Client: The target is 2-(hydroxymethyl)glutarate dehydrogenase from Alphaproteobacteria.

Target sequence: MLRISEPAKLNCECPLNFFSVNRPLPRRPFSLWTVSTAIHRVGDAPGKGQTVKACLQTLFGSIFSATLEESVLAAKAGVKDENLLEVCSTSGAGCGCTNTSLENIIDRKFENTGSGIGIMHKDLTISLDLAEEQGVPMHTASSAMQIFHAGKAKLPGGDNWACTRVIEDTVGAELHR

Starting minibinder: SLRVQIVAFRGIRFLDEVIVDSVDAAVDKIRELQGQGATTIFIASDDPNWDEIERLIREELAQ

Backbone model:
């Protein structure tokens, strides 16, 4: 059985490891960062907030989708996904979205993380409809939408990361820490 | 009538999207979202006095 080896006499199994973790993503929520909310004026009509929301969610969904595909590829090629996370998080590919996506994928946190498939699917729909109206080609977002279509059909109560299960079933893989 | 759209995220997590109808309601909602850990809020309005309304919202939040 794993034991705490000690250094942790005082700290043990608790979150006292706060400094021994890597540089947490986070800019958050250490109290050092007085959590200040960035408030942005995004336009002179309420529809602009919905537009910015849809664009932002589309970017998050696209980053997740690319992250998922590379994670599955790495696993099939014999690279542990935890090692991929470490490389990504310290590289130019690392960002809040990439890092959170990989962490949730390999920790198999597919529900109750606050990022539901249904919400993402709705916002991708809004973006793709707007892109058709504005004449903007959306190659990456269209591919990401197919991932969320499949996830919504198979796992409608899950969070975005549950879309992992659909690809795992397709290729015969299972991603883990 | 005044319509202030407020959209909020905590990191990549969507928190809420609402429209409120007063400076006081906007301030109250933004403070509520800050208490939920919002990192990013965006606001929009079609009110002809939006510049002044935005200024009032920001002044009240700064208190």
């Amino acid at each position: 059985m794993l034991r705490i080896s000690e250094p942790a006499k005082l700290n043990c199994e608790c979150p006292l490891n706060f400094f021994s973790v890597n540089r947490p993503l986070p800019r958050r929520p250490f109290s050092l960062w007085t959590v200040s909310t960035a408030i942005h004026r995004v336009g002179d009509a309420p529809g602009k907030g919905q537009t910015v929301k849809a664009c932002l969610q589309t970017l998050f969904g696209s980053i997740f989708s690319a992250t998922l595909e590379e994670s599955v590829l790495a696993a099939k090629a014999g690279v542990k996904d935890e090692n991929l996370l470490e490389v990504c998080s310290t590289s130019g590919a690392g960002c809040g979205c990439t890092n959170t996506s990989l962490e949730n994928i390999i920790d198999r946190k597919f529900e109750n993380t606050g990022s539901g498939i249904g919400i993402m699917h709705k916002d991708l729909t809004i973006s793709l409809d707007l892109a058709e109206e504005q004449g903007v080609p959306m190659h990456t977002a269209s591919s990401a939408m197919q991932i969320f279509h499949a996830g919504k059909a198979k796992l409608p109560g899950g969070d975005n990361w549950a879309c992992t299960r659909v690809i795992e079933d397709t290729v015969g893989a299972e991603l883990h820490r | 009538s005044l319509r202030v759209q407020i959209v909020a995220f905590r990191g990549i997590r969507f928190l809420d999207e609402v429209i409120v109808d007063s400076v006081d309601a906007a301030v109250d909602k933004i403070r509520e979202l800050q208490g939920q850990g919002a990192t990013t809020i965006f606001i929009a309005s079609d009110d002809p006095n939006w510049d002044e309304i935005e200024r009032l919202i920001r002044e009240e939040l700064a208190q």

Consultant: Every structure and outcome here is a model's prediction, plausible but unconfirmed by measurement.

Client: The first step swaps the binder's Gln5 to Glu. What happens?

Consultant: Predicted affinity is higher. On the binder's first strand, Gln5 hydrogen-bonds to the backbone of target Pro46 and Gly49. Glu5 bonds instead to the backbone of Gly47, Gly49 and Gln50, where a target helix begins. Helix starts expose NH groups and a partial positive charge, which probably suits a carboxylate. Glu5 enters the working design.

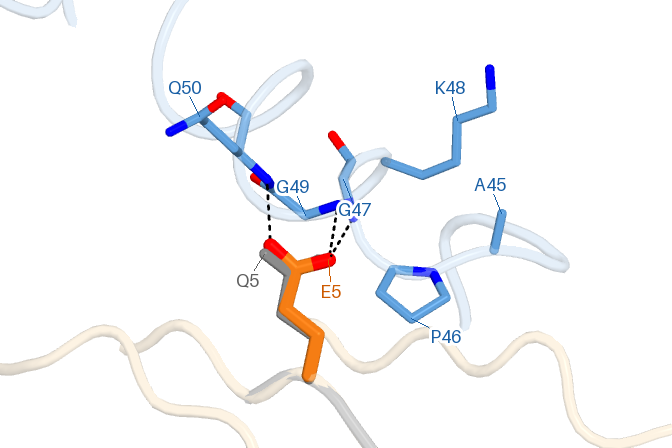
Gln5 to Glu beside target Pro46 through Gln50, with the old side chain gray, the new one orange and target residues blue. In every panel, a dashed line is a polar contact in that particular model; the discussion ignores those that don't recur across predictions.

Client: What about Phe42 to Met, on the binder's third strand?

Consultant: The modelled interaction gets stronger. Phe42 rests against target Val42, Val52, Lys53 and Leu56, and Met keeps all but the lysine. A flexible hydrophobic chain may fit this patch more easily than a rigid ring. Binder Glu5 also gains a hydrogen bond to the backbone of target Lys48, although binder Phe14 leaves target Ile119. Met42 is carried forward.

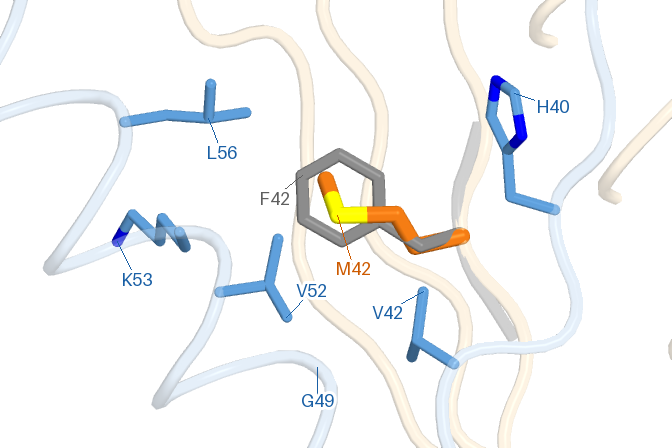
Phe42 to Met, with target Val42, Val52, Lys53 and Leu56.

Client: And Arg13 to Gln, on the second strand?

Consultant: That is predicted to be neutral. Both side chains lie against target Gly114, a contact that apparently needs no positive charge. The working design keeps Arg13.

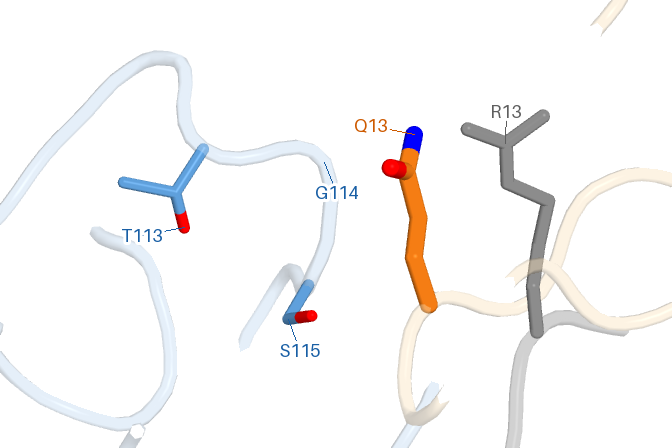
Arg13 to Gln near target Thr113, Gly114 and Ser115.

Client: Suppose Glu5 goes back to Gln.

Consultant: Predicted affinity is much lower. Glu5 bonds to the target backbone from Gly47 through Gln50, whereas Gln holds only Gly49, and several binder contacts around target Arg41 to Asp44 disappear too. The side chains are nearly the same size, so the charged, hydrogen-bond-accepting tip is the likely difference. Glu5 stays.

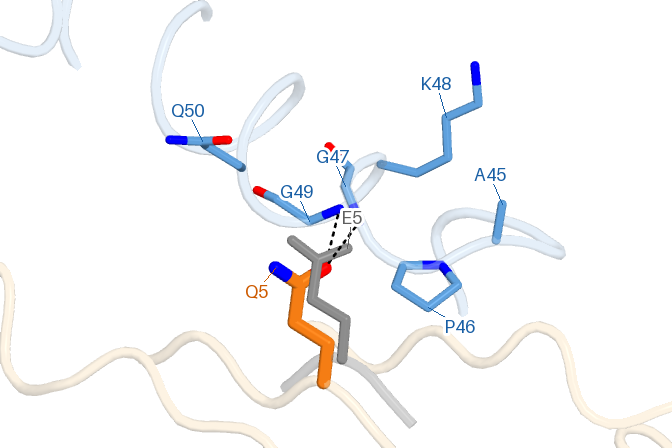
Glu5 to Gln alongside target Ala45 through Gln50.

Client: How does a step combining Glu5 to Val, Phe9 to Leu and Glu54 to Leu fare?

Consultant: It is far less likely to bind, by the model, which cannot place it reliably on the target. Val cannot make Glu5's hydrogen bonds, Leu9 removes a ring lying on target Lys53, Leu56, Gln57 and Phe60, and Leu54 cannot form Glu54's salt bridge with target Arg41. Their separate effects are unknown from this step, and none is kept.

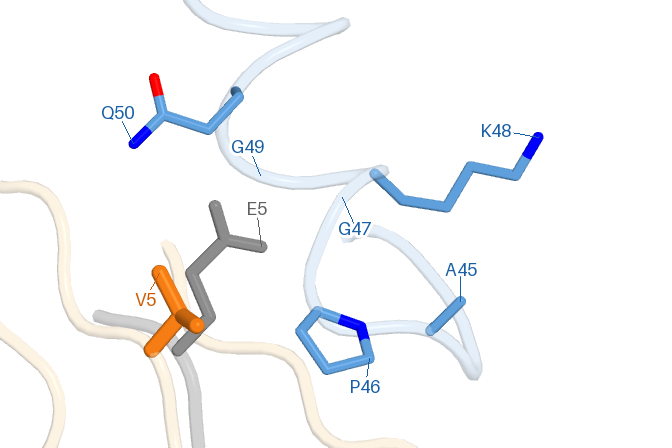
Glu5 to Val, shown with target Ala45 through Gln50.

Client: What does Ile6 to Val do?

Consultant: Predicted affinity is about the same. The position is on the first strand, next to Glu5, but neither side chain has a lasting contact with the target. Ile6 remains.

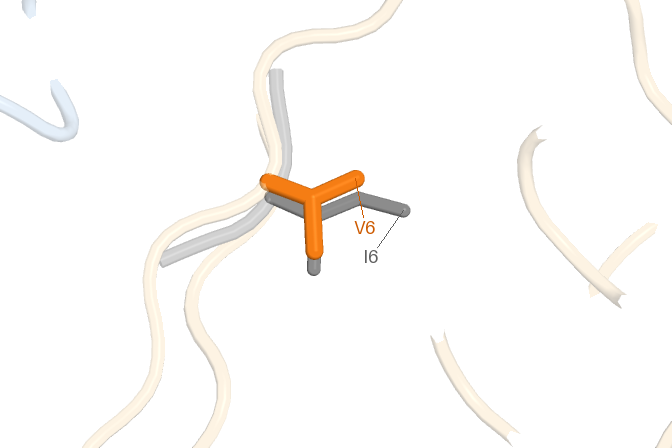
Ile6 to Val, with no target residue near enough to draw.

Client: And Glu54 to Gln, in the binder's second helix?

Consultant: The swap is computed to be unfavorable. Glu54 lies against target Arg41 and forms a salt bridge with it, while uncharged Gln hardly reaches it. Binder Asp51 loses its own bridge to Arg41, and binder Trp50 lets go of target Gly43 and Asp44. The acid seems to steady this whole patch, and it stays.

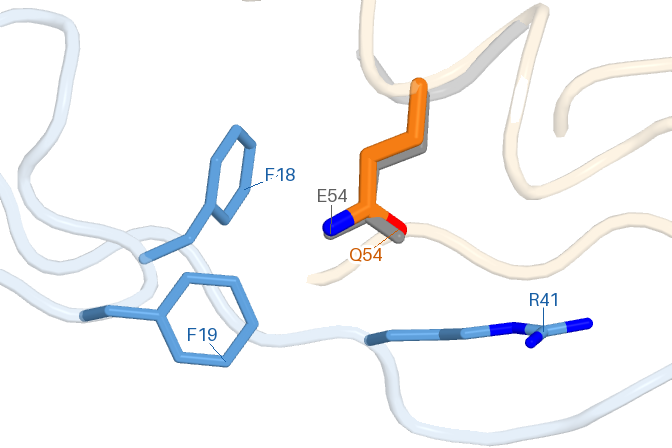
Glu54 to Gln near target Arg41, Phe18 and Phe19, with the old binder laid onto the new pose.

Client: What comes of Met42 to Arg?

Consultant: The modelled interaction gets much weaker, and no trustworthy complex emerges. Met42 sits among target Val42, Val52 and Leu56. Arg would presumably bury a charge against those hydrophobic side chains, with nothing to offset it. The working design keeps Met42.

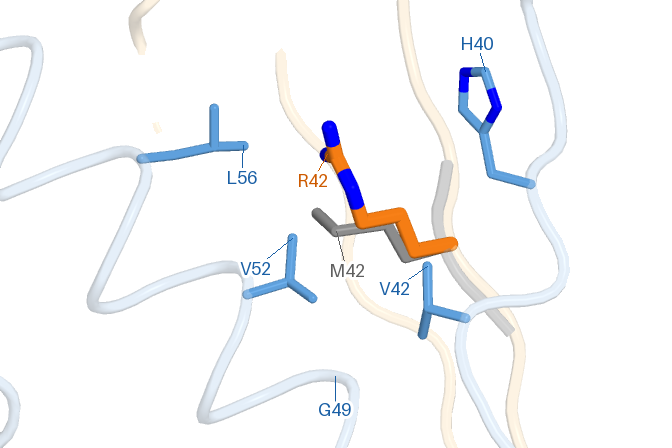
Met42 to Arg among target Val42, Val52 and Leu56, with the variant laid onto the earlier design's pose.

Client: Take Phe9 to Tyr, Ile12 to Phe and Glu17 to Arg together.

Consultant: The combination is predicted to be beneficial. Tyr9 stays on target Lys53, Leu56 and Phe60 and adds a hydrogen bond to Gln57. In the binder's loop, Phe12 keeps the contacts Ile had with target Phe60, Cys97, Thr100 and Trp161 and extends to Phe64 and Gly96, plausibly filling this aromatic pocket better. On the second strand, position 17 trades a salt bridge with target Lys53 for a hydrogen bond to Gln50. Binder Arg13 stops resting on target Gly114 but hydrogen-bonds to that loop. No single swap can take the credit, and all three join the working design.

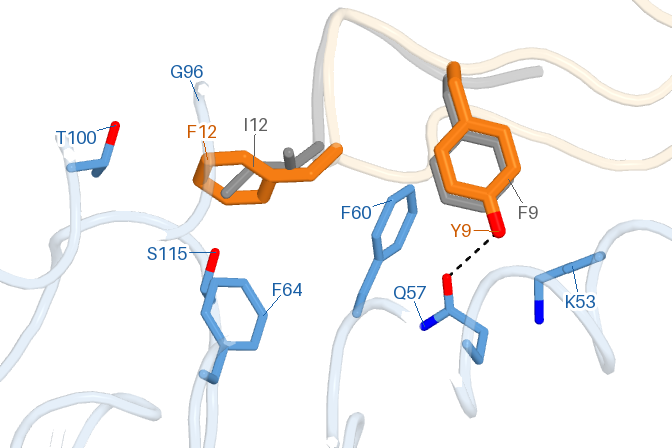
Ile12 to Phe and Phe9 to Tyr, with target Lys53, Gln57, Phe60, Phe64, Gly96 and Thr100.

Client: Does Arg31 to Leu make a difference?

Consultant: By the model, the design is about as likely to bind as before. Neither residue, in the binder's first helix, makes steady contact with the target, so the interface has little to gain or lose. Arg31 is retained.

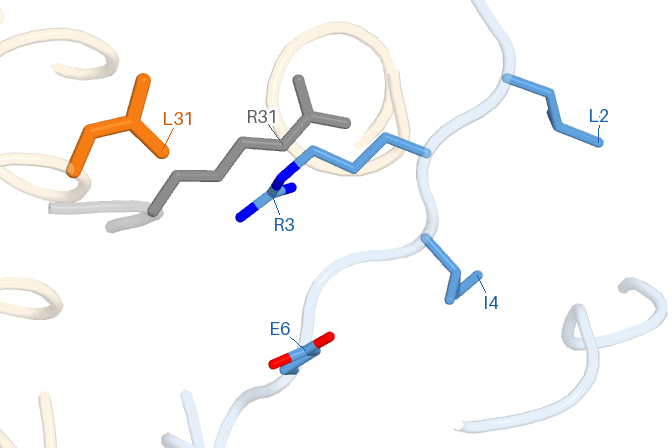
Arg31 to Leu, with target Leu2, Arg3, Ile4 and Glu6.

Client: How about Arg13 to Asn, Glu32 to Ser and Glu54 to Lys?

Consultant: That set is computed to be highly unfavorable. Arg13 hydrogen-bonds to target Ser115 and the backbone of Thr113 and Gly114, but the shorter Asn keeps only Ser115. Position 32 is off the interface either way. Lys54 loses the salt bridge and brings a like charge near target Arg41, and binder Trp50 again releases target Gly43 and Asp44. The charge reversal is a reasonable suspect, given the result with Gln54, but it is not isolated. The working design is unchanged.

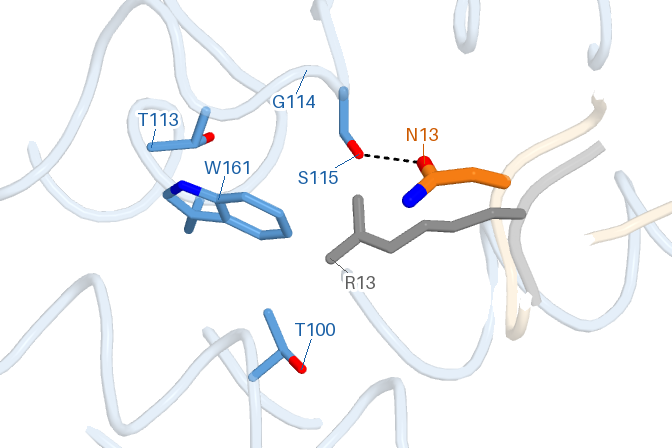
Arg13 to Asn, with target Thr113, Gly114, Ser115, Thr100 and Trp161.

Client: What of Arg17 to Lys, Gly37 to Gln and Asp51 to Ala?

Consultant: Predicted affinity is far lower. Lys17 loses Arg's hydrogen bond to target Gln50 and only grazes it. In the second helix, Ala51 gives up Asp's salt bridge to target Arg41. Position 37 has no stable target contact before or after, though replacing a loop glycine could strain the binder. Any of these may contribute, and all are dropped.

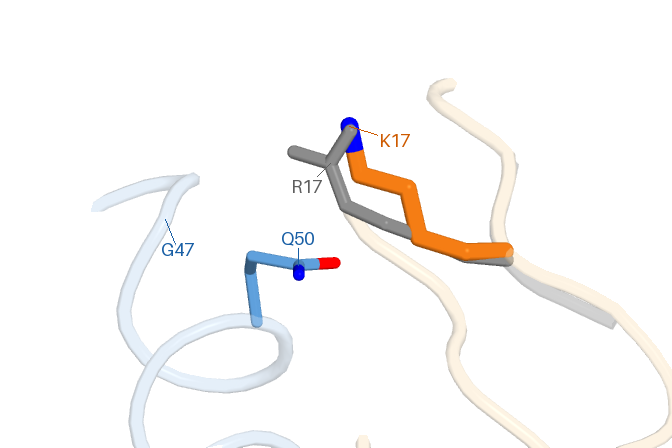
Arg17 to Lys near target Gly47 and Gln50.

Client: And Tyr9 to Leu by itself?

Consultant: The modelled interaction holds about level. Leu keeps target Phe60 but loses Lys53, Leu56 and the hydrogen bond to Gln57. The contacts do not explain why that costs so little. It does suggest that the ring is dispensable here, and that Leu9 was not the main trouble when combined with Val5 and Leu54. Tyr9 stays.

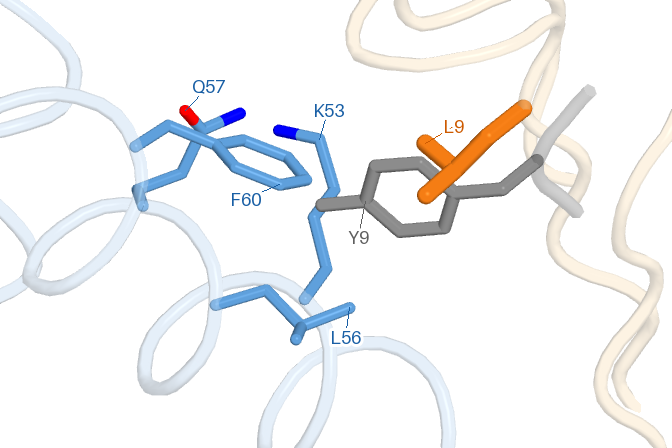
Tyr9 to Leu, with target Lys53, Leu56, Gln57 and Phe60.

Client: What happens with Gln34 to Arg?

Consultant: It is computed to be neutral. From the binder's first helix, either long polar side chain leans on target Thr37, and the added charge finds no new partner. The working design keeps Gln34.

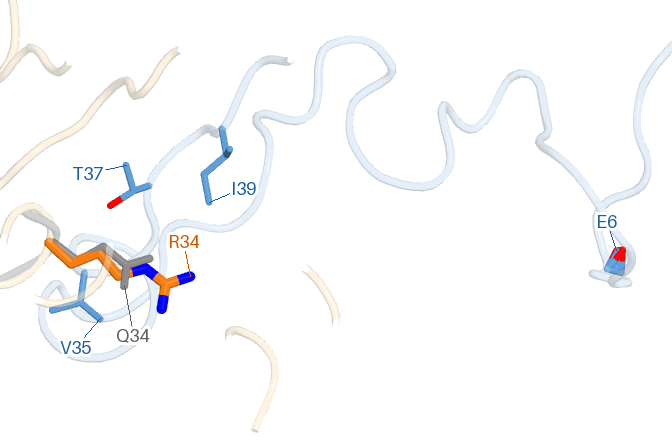
Gln34 to Arg near target Val35, Thr37 and Ile39.

Client: Consider Tyr9 to Asp, Arg13 to Asn and Val27 to Met.

Consultant: The modelled interaction gets far weaker, and the binder shifts on the target. Asp9 forms a salt bridge with target Lys53 but abandons Leu56, Gln57 and Phe60. Asn13 keeps bonds to target Gly114 and Ser115 but loses Thr113, and position 27, in the first helix, touches the target in neither form. Since Leu9 is tolerated, a charge beside this hydrophobic surface may matter more than the missing ring, though the other swaps could share the blame. None is adopted.

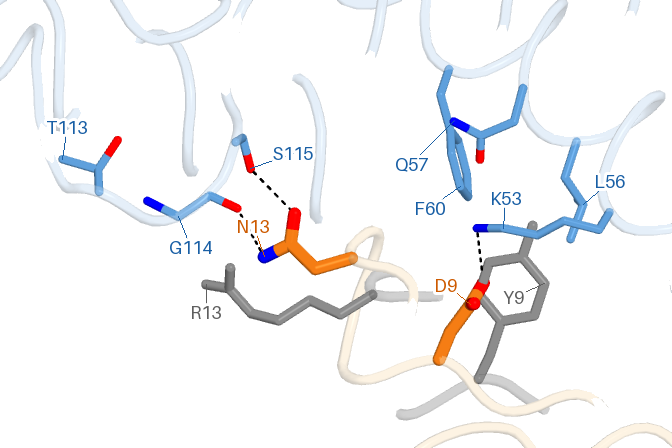
Arg13 to Asn and Tyr9 to Asp, with target Lys53, Leu56, Gln57, Phe60 and Thr113 through Ser115.

Client: And Phe12 to Ala, Ser45 to His and Asp46 to Ser?

Consultant: By the model, this variant is much less likely to bind. Ala12 touches only target Phe60, leaving the rest of the pocket empty. In the loop after the third strand, the backbone bond at position 45 moves from target Ala45 to Gly43, and Ser46 merely brushes Ala45 and Pro46, where Asp rested. The vacated pocket is a plausible cause, but the loop changes cannot be separated from it. The working design stands.

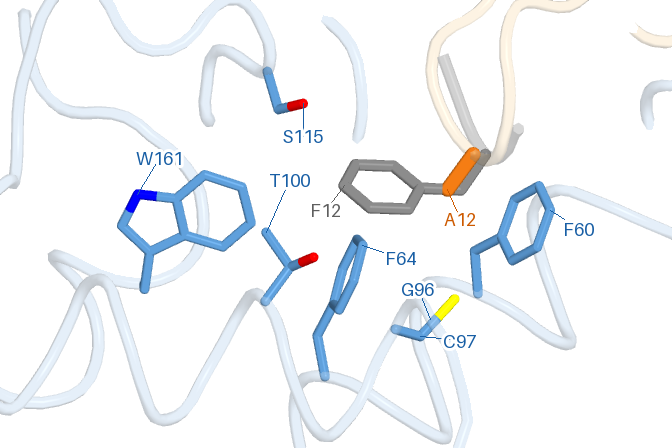
Phe12 to Ala, with target Phe60, Phe64, Gly96, Cys97, Thr100 and Trp161.

Client: What does Glu54 to Ile do?

Consultant: It is predicted to be deleterious. Ile has no steady contact with target Arg41, where Glu made a salt bridge. Binder Ile43 also comes off Arg41, binder Ile41 leaves target Ile39, and binder Trp50 loses its bond to target Gly43. Polar Gln and hydrophobic Ile both fall short, which points to the negative charge as what matters. Glu54 stays.

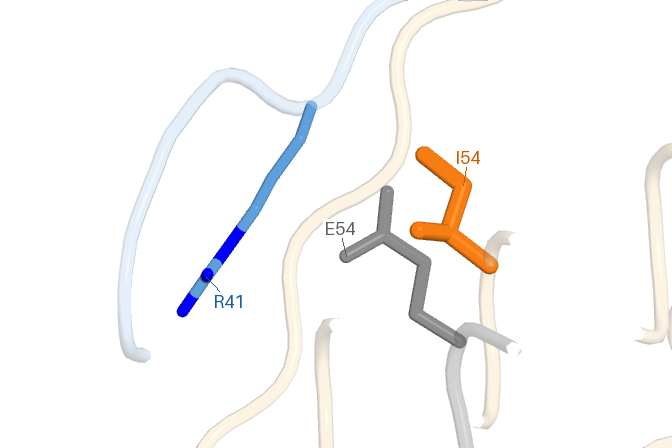
Glu54 to Ile beside target Arg41.

Client: Which design is best overall?

Consultant: The one carrying Gln5 to Glu, Phe9 to Tyr, Ile12 to Phe, Glu17 to Arg and Phe42 to Met. Its predicted affinity is much higher than the starting design's, and its interface is modelled with confidence.

Final sequence: SLRVEIVAYRGFRFLDRVIVDSVDAAVDKIRELQGQGATTIMIASDDPNWDEIERLIREELAQ

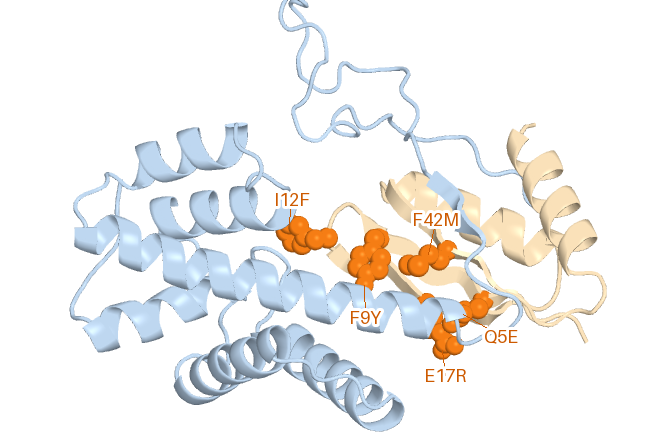
The whole final complex, with the target pale blue, the binder pale orange and side chains that differ from the start as orange spheres.

Client: So what does this target want from a binder?

Consultant: The predictions favor a binder whose third strand pairs, backbone to backbone, with target Ala38 through Val42, supported by acidic and hydrophobic side chains. The clearest preferences are Glu5 for the exposed backbone at target Gly47 through Gln50, Glu54 for target Arg41, and a flexible hydrophobic Met42 against target Val42 and Val52.

From combined swaps, and so less certainly, they favor a bulky Phe12 in the pocket of target Phe60, Phe64 and Trp161, Arg17 reaching target Gln50, and Asp51 as another partner for Arg41. Binder position 9 accepts Tyr or Leu against target Phe60. Position 13 takes Arg or, in an earlier design, Gln, while Asn appears only in combinations with much lower predicted affinity. The swaps tried at binder positions 6, 31 and 34 make little difference.

The predictions argue against removing the negative charge at binder position 5 or 54 and against putting Arg at 42. More tentatively, they advise against an acid at 9 or a small side chain at 12.